User: A methionine in a loop of the target, the aromatic-ring-hydroxylating dioxygenase beta subunit, sits among three side chains of a 68-residue minibinder.

Target: MSDLQRRVEALYTNYNISLDDLALDNWVNLFAENCLYRIVSRENWEAELPLSTMMCDSKGMLVDRVKGIQQTMMFAPRYCRRFISSLQITEITHDSISTRSSFLCIQTLNDEPSEVAFCGAAHDRLVEIEGELRIRQRVCVLDTEMIPNSLIYPL

Starting binder: PERFEVEGVPVALEVVLDQGDRDPARQTLHMPKGRAFQYEYKGAKDPEVREAVKELLIAKARRYVRRQ

Predicted complex (target, then binder):
Amino acid sequence: MSDLQRRVEALYTNYNISLDDLALDNWVNLFAENCLYRIVSRENWEAELPLSTMMCDSKGMLVDRVKGIQQTMMFAPRYCRRFISSLQITEITHDSISTRSSFLCIQTLNDEPSEVAFCGAAHDRLVEIEGELRIRQRVCVLDTEMIPNSLIYPL
Amino acid sequence: PERFEVEGVPVALEVVLDQGDRDPARQTLHMPKGRAFQYEYKGAKDPEVREAVKELLIAKARRYVRRQ
Repeated sequence: MSDLQRRVEALYTNYNISLDDLALDNWVNLFAENCLYRIVSRENWEAELPLSTMMCDSKGMLVDRVKGIQQTMMFAPRYCRRFISSLQITEITHDSISTRSSFLCIQTLNDEPSEVAFCGAAHDRLVEIEGELRIRQRVCVLDTEMIPNSLIYPL
Repeated sequence: PERFEVEGVPVALEVVLDQGDRDPARQTLHMPKGRAFQYEYKGAKDPEVREAVKELLIAKARRYVRRQ
């Protein structure tokens, strides 16, 4: 396993753990200052439509979203568990690394069975900044447009 | 939330508007049984943009209902 492959896998491990543990400030710090984060449906992605289920087009918007999540807690407790697989480096250029992966997000309400909440593929572009990999772009493509209730937490 | 029907199925449209800064505007069309369609977008100050996004959500719901 190459050193680059190991570094990329470590980034995604840190990514999922940060979100699952609600260490949201750490999650934001995985992104470059100029970044794009989108969650889109497969249909809109394949049609190249600009519509997004969730959209943050700067690190500032990610910070604002995190503050909103941290300030509005409530409703029944739930656990969210994120799984990534089929991680592939699809392109390496002089200034970026492109990846593709599959993801699965399981949600569990207290005293209820675990259920699949989101499933899809992520298309990411990573850059190296001061010796560390950072996310320049992440597009999560959901296999369906229909979601359970609302999508407020990042994937 | 605005309540109406799509092909006889009751729905509720929830709108969370951008207050002129970095927060995204979000529209969620809630369906029965805890299902929804949702878009986040910019330009929500323009009522024509808000109406266009609402129409897109309704089109998704209509297609879903017809396939049931």

How do the two meet?

Expert: That is the target's Met146, touched by the binder's Arg35, Phe37 and Tyr64. The binder's fourth strand makes backbone hydrogen bonds with target Ser52 and Ile147, while its helix offers positive charges to target Glu43 and Glu145. These structures and all binding outcomes, however plausible, are computed rather than measured. Each trial alters the best binder so far, called the reference.

User: Does binding survive isoleucine in place of Gln38 and phenylalanine in place of Tyr39 intact?

Expert: No, it is predicted to weaken. On the fourth strand, Gln38 hydrogen-bonds to the backbone of target Thr53 and Leu151. Isoleucine still touches Thr53 but cannot make those bonds. Phe39 stays against target Leu51, though binder Leu56 loses its contact there. Either substitution could be responsible.

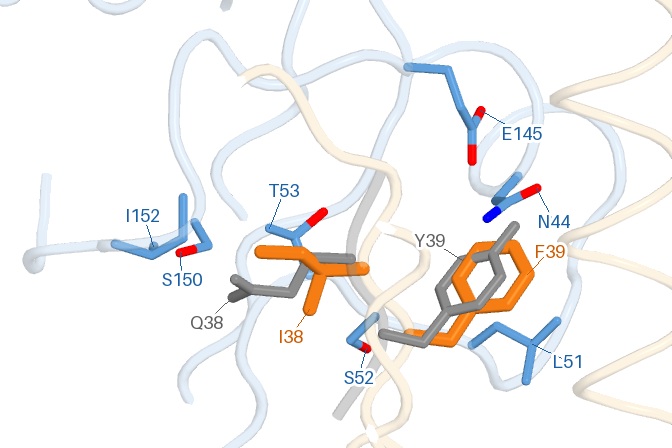
Isoleucine in place of Gln38 and phenylalanine in place of Tyr39 near target Leu51 and Thr53, with old side chains gray, new ones orange and target residues blue. Only one of the repeated predictions is pictured each time, with dashes for its possible hydrogen bonds; the text follows the consensus of the predictions, so the two can differ.

User: Is the variant with glutamine in place of Glu40 and lysine in place of Arg63 going to bind worse?

Expert: Yes, worse, by prediction. Gln40 keeps the strand's backbone bond with target Ser52 but, being neutral, loses the salt bridge to target Arg65. Lys63 preserves the helix's bridge to target Glu43. The lost charge pair is a plausible cause, though not isolated.

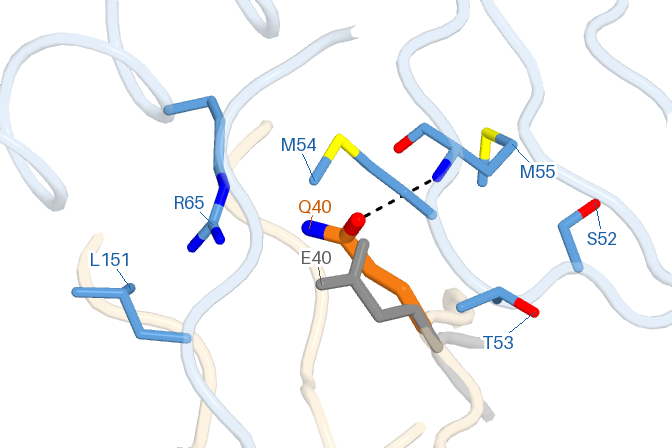
Glutamine in place of Glu40, near target Ser52, Met55 and Arg65.

User: Would lysine in place of Pro24, with phenylalanine in place of Tyr39, likely compromise the binder's hold?

Expert: Yes, the modelled hold loosens. Lys24 keeps the loop's contact with target Met61 and adds a salt bridge to target Asp57. However, binder Gln38 loses its bond to target Leu151, and binder Leu56 again leaves target Leu51. Those losses may outweigh the new bridge.

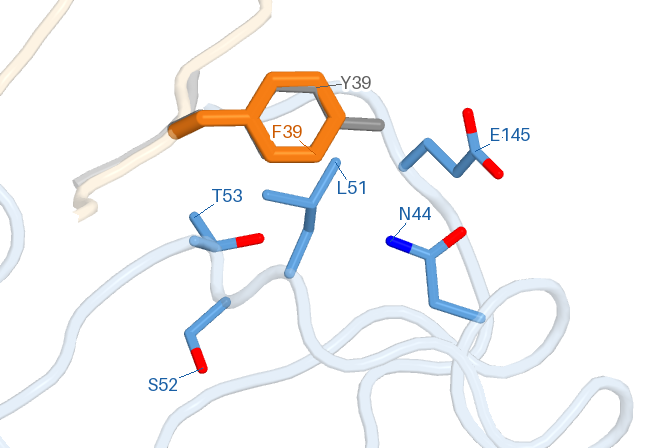
Phenylalanine in place of Tyr39, near target Asn44 and Leu51.

User: Is tyrosine in place of Phe37, with leucine in place of Lys60, worth pursuing for binding?

Expert: Yes, it is predicted to bind better and becomes the reference. Either ring at strand position 37 rests on target Glu145 and Met146. On the helix, Leu60 gives up salt bridges to target Glu43 and Glu145 but still lies against Glu145. Exposed salt bridges often contribute little, since pairing charges costs them hydration.

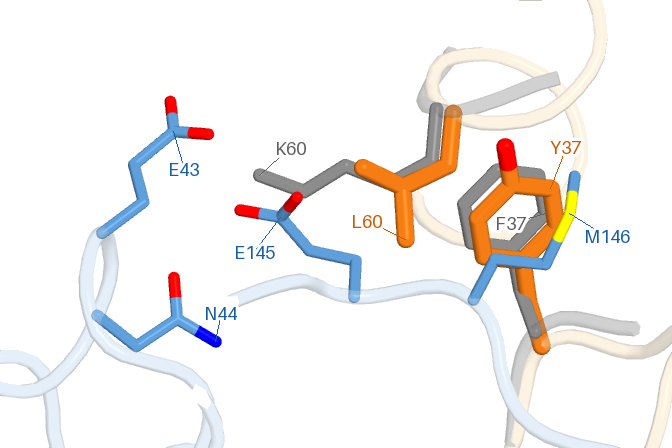
Tyrosine in place of Phe37 and leucine in place of Lys60, near target Glu43, Glu145 and Met146.

User: Does binding survive putting phenylalanine back in place of Tyr37?

Expert: Yes, predicted binding is about the same. The ring keeps both partners, although binder Arg63 loses a bridge to target Glu145. The hydroxyl seems dispensable, which points to Leu60 as the source of the previous gain. The reference keeps Tyr37.

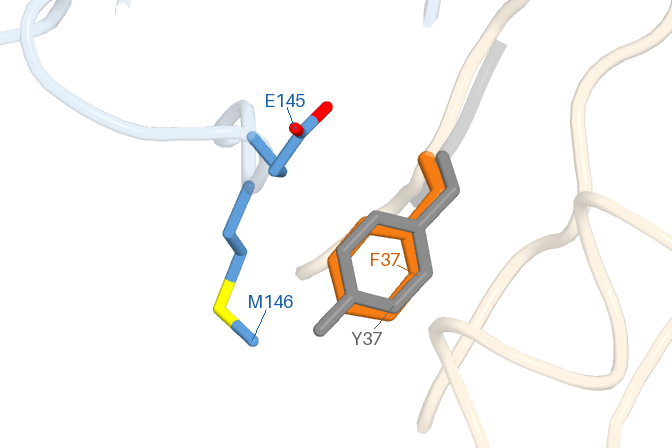
Phenylalanine in place of Tyr37, beside target Glu145 and Met146.

User: Will aspartate in place of Met31 and tyrosine in place of Arg63 make binding worse?

Expert: Yes, far worse in the prediction. Arg63 bridges target Glu43 and Glu145, whereas tyrosine finds no lasting partner. Binder Gly34 also loses its backbone bond to target Asn149. Position 31, on the third strand, makes no stable target contact either way, but aspartate favors strands poorly and may contribute.

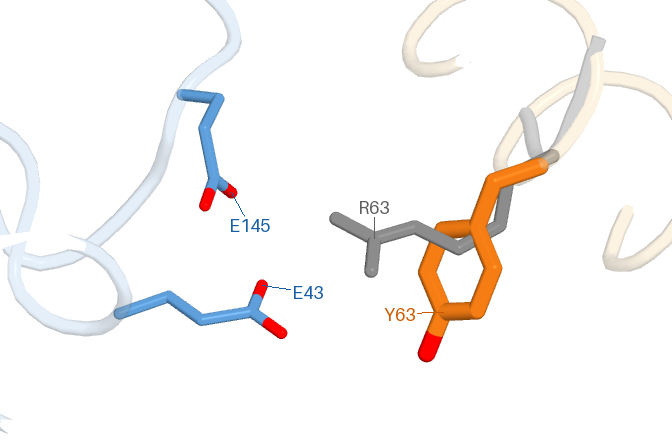
Tyrosine in place of Arg63, near target Glu43 and Glu145.

User: Would isoleucine in place of Tyr39 likely compromise the hold?

Expert: Yes, a weaker hold is expected. In the reference, Tyr39 lies against target Leu51 and hydrogen-bonds to target Asn44. Isoleucine loses both contacts and only grazes target Ser52 and Thr53, suggesting that this position needs tyrosine's reach.

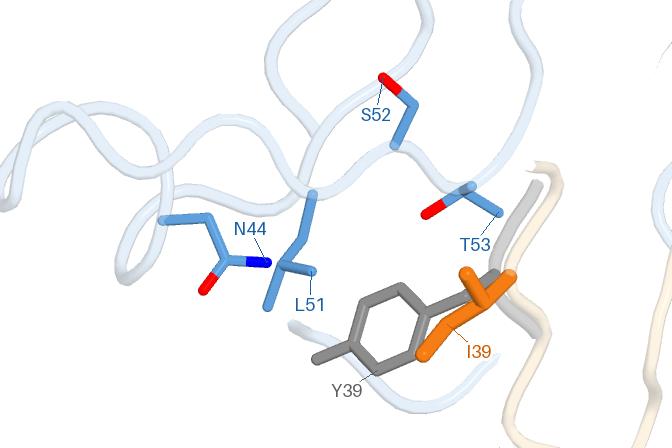
Isoleucine in place of Tyr39, near target Asn44, Leu51, Ser52 and Thr53.

User: Is isoleucine in place of Arg35, with asparagine in place of Gln38, worth pursuing?

Expert: No, computed binding is far worse. Ile35 loses the strand's contact with target Met146. The shorter Asn38 still bonds to target Thr53 but no longer nestles against it or target Ile147. The binder shifts and its Ala36 loses the backbone bond to Ile147, so the pair appears to disturb strand alignment.

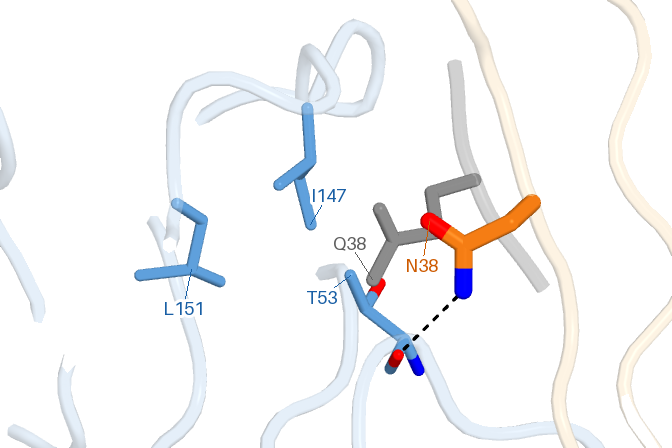
Asparagine in place of Gln38, near target Thr53, Ile147 and Leu151.

User: Does binding survive phenylalanine in place of Met31 intact?

Expert: No, it weakens in the model. Neither side chain steadily touches the target, and contacts are even gained elsewhere, so the contacts do not explain this result.

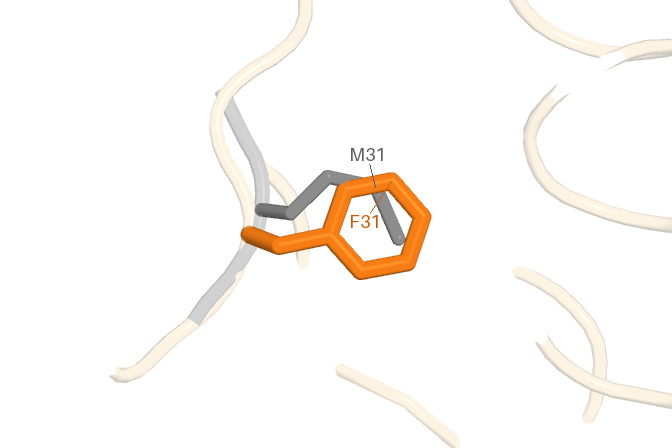
Phenylalanine in place of Met31, with no target residue close enough to draw.

User: Is the variant with glutamate in place of His30 and alanine in place of Gly34 going to bind worse?

Expert: Yes, it is predicted to be far worse. In the reference, third-strand His30 brushes target Asn149, and loop residue Gly34 bonds to that residue's backbone. The variant cannot be placed reliably, so its contacts are unknown. The loop may need backbone angles that suit glycine, but Glu30 could also be responsible.

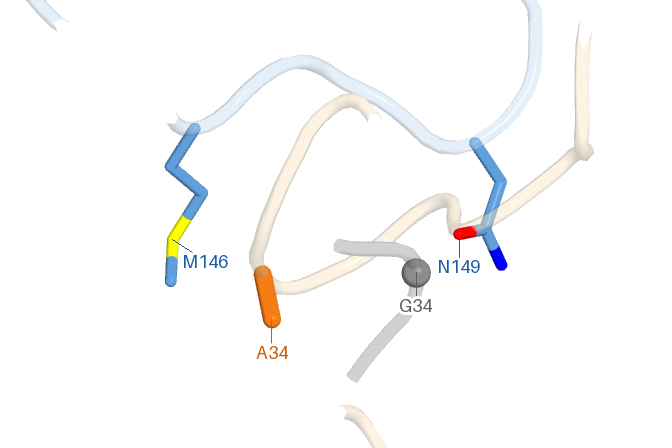
Alanine in place of Gly34, overlaid on the reference's pose near target Met146 and Asn149.

User: Would phenylalanine in place of Ala36 and threonine in place of Leu60 compromise the hold?

Expert: Yes, severely, according to the prediction. Phe36 keeps the backbone bond to target Ile147 and leans on that residue, while binder Gln38 loses its packing against target Thr53 and Ile147. Thr60 scarcely reaches target Glu145. Crowding on the strand and poorer helix packing are both possible causes.

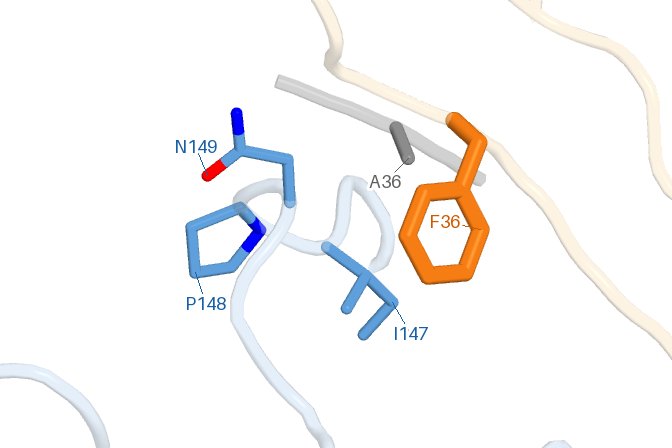
Phenylalanine in place of Ala36, near target Ile147, Pro148 and Asn149.

User: Is methionine in place of Asp23 worth pursuing?

Expert: Yes, predicted binding improves, and Met23 joins the reference. The loop's aspartate has no steady partner, whereas methionine lies against target Asp64 and Arg65. An unfavorable approach between binder Arg26 and target Arg65 also disappears. A flexible, neutral side chain probably suits this patch because it can pack there without repelling either charge.

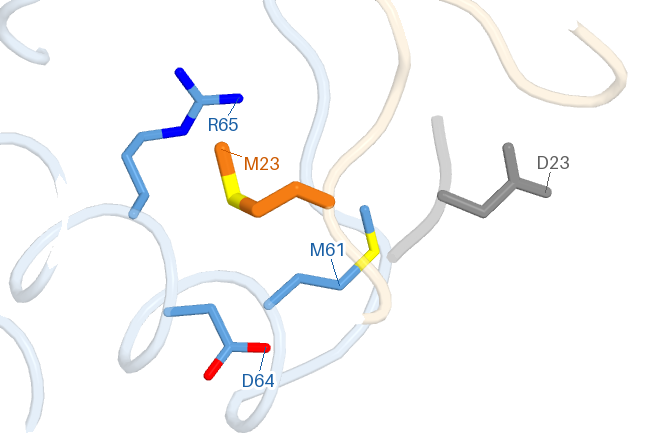
Methionine in place of Asp23, near target Met61, Asp64 and Arg65.

User: Does binding survive proline in place of Arg35 and glutamate in place of Arg63?

Expert: No, it is predicted to weaken greatly. Glu63 loses the bridges to target Glu43 and Glu145, whose charge it now shares. Pro35 still touches target Met146, but neighboring Gly34 loses its bond to target Asn149. Charge reversal and proline's constrained backbone may both matter.

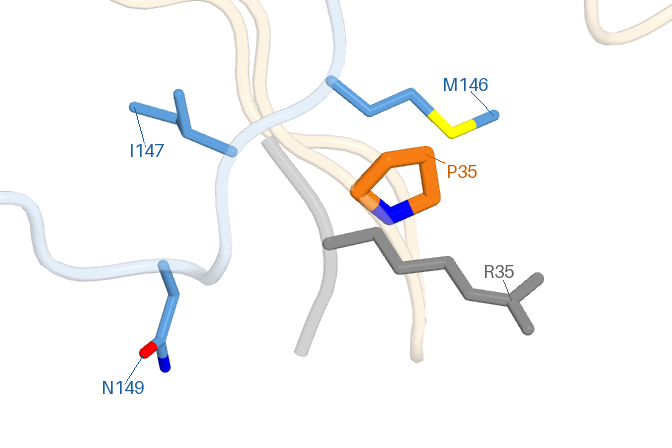
Proline in place of Arg35, near target Met146, Ile147 and Asn149.

User: Will glycine in place of Lys42 make binding worse?

Expert: Yes, worse, as modelled. This loop lysine pairs with target Asp57 and touches target Met61. Glycine does neither, and binder Pro24 loses contact with target Met55. The loop apparently benefits from a side chain here that reaches the target.

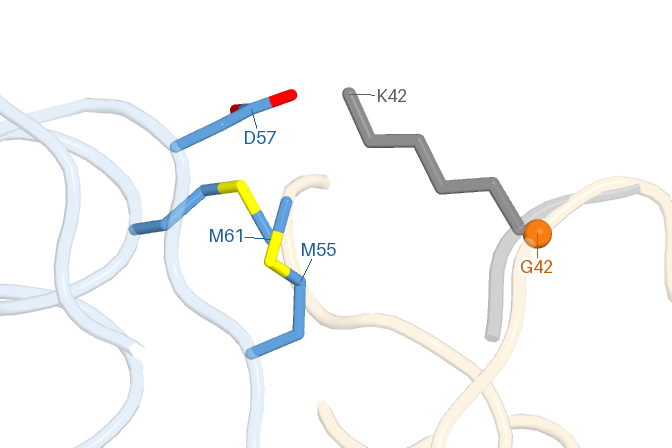
Glycine in place of Lys42, near target Met55, Asp57 and Met61.

User: Would tryptophan in place of Tyr37 and leucine in place of Lys42 likely compromise the hold?

Expert: Unlikely; the hold is predicted to tighten, and both enter the reference. Trp37 offers a broader ring to target Glu145 and Met146. Leu42 trades lysine's contacts for nonpolar packing against target Met55. Binder Glu14, Arg26 and His30 gain hydrogen bonds to target Ser150, while bonds to target Asn44 and Asn149 are lost. Neither substitution can take the credit alone.

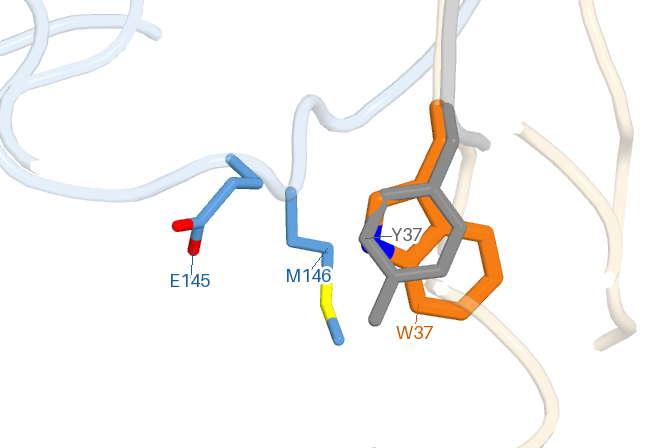
Tryptophan in place of Tyr37, beside target Glu145 and Met146.

User: Is phenylalanine in place of Leu56 worth pursuing?

Expert: No, it is expected to bind worse. Both residues reach target Leu51 from the helix, but binder Arg26 loses its bond to target Ser150. The ring may fit less comfortably, though the local contacts give no clear explanation.

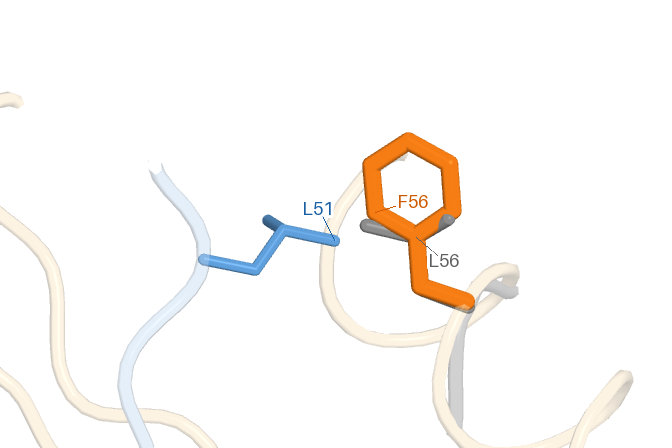
Phenylalanine in place of Leu56, beside target Leu51.

User: Which design is best overall, and what does this target want?

Expert: The best carries Met23, Trp37, Leu42 and Leu60, and is predicted to bind far better than the start, with a confidently modelled interface.

Its sequence: PERFEVEGVPVALEVVLDQGDRMPARQTLHMPKGRAWQYEYLGAKDPEVREAVKELLIALARRYVRRQ

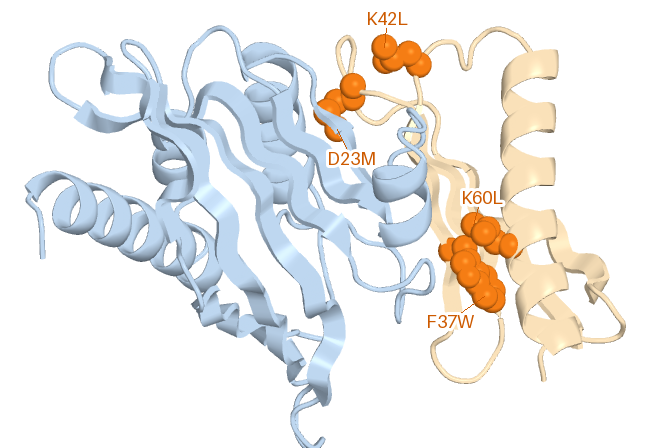
The final complex, with the target pale blue, the binder pale orange and side chains that differ from the start as orange spheres.

The predictions favor a binder strand bonded to the backbone of target Ser52 and Ile147. Along it, they favor Arg35 and an aromatic ring at 37 against target Met146, a small residue at 36, glutamine at 38 for hydrogen bonding, tyrosine at 39 against target Leu51, and glutamate at 40 facing target Arg65. Around it, they favor methionine at 23, leucines at 42, 56 and 60, and arginine at 63 facing the target's two glutamates.

They disfavor isoleucine at 39, glycine at 42 and phenylalanine at 31 or 56. Changing His30 and Gly34, crowding position 36 or removing the positive charge at 63 also looks risky, although these warnings, like several of the preferences, rest on paired substitutions.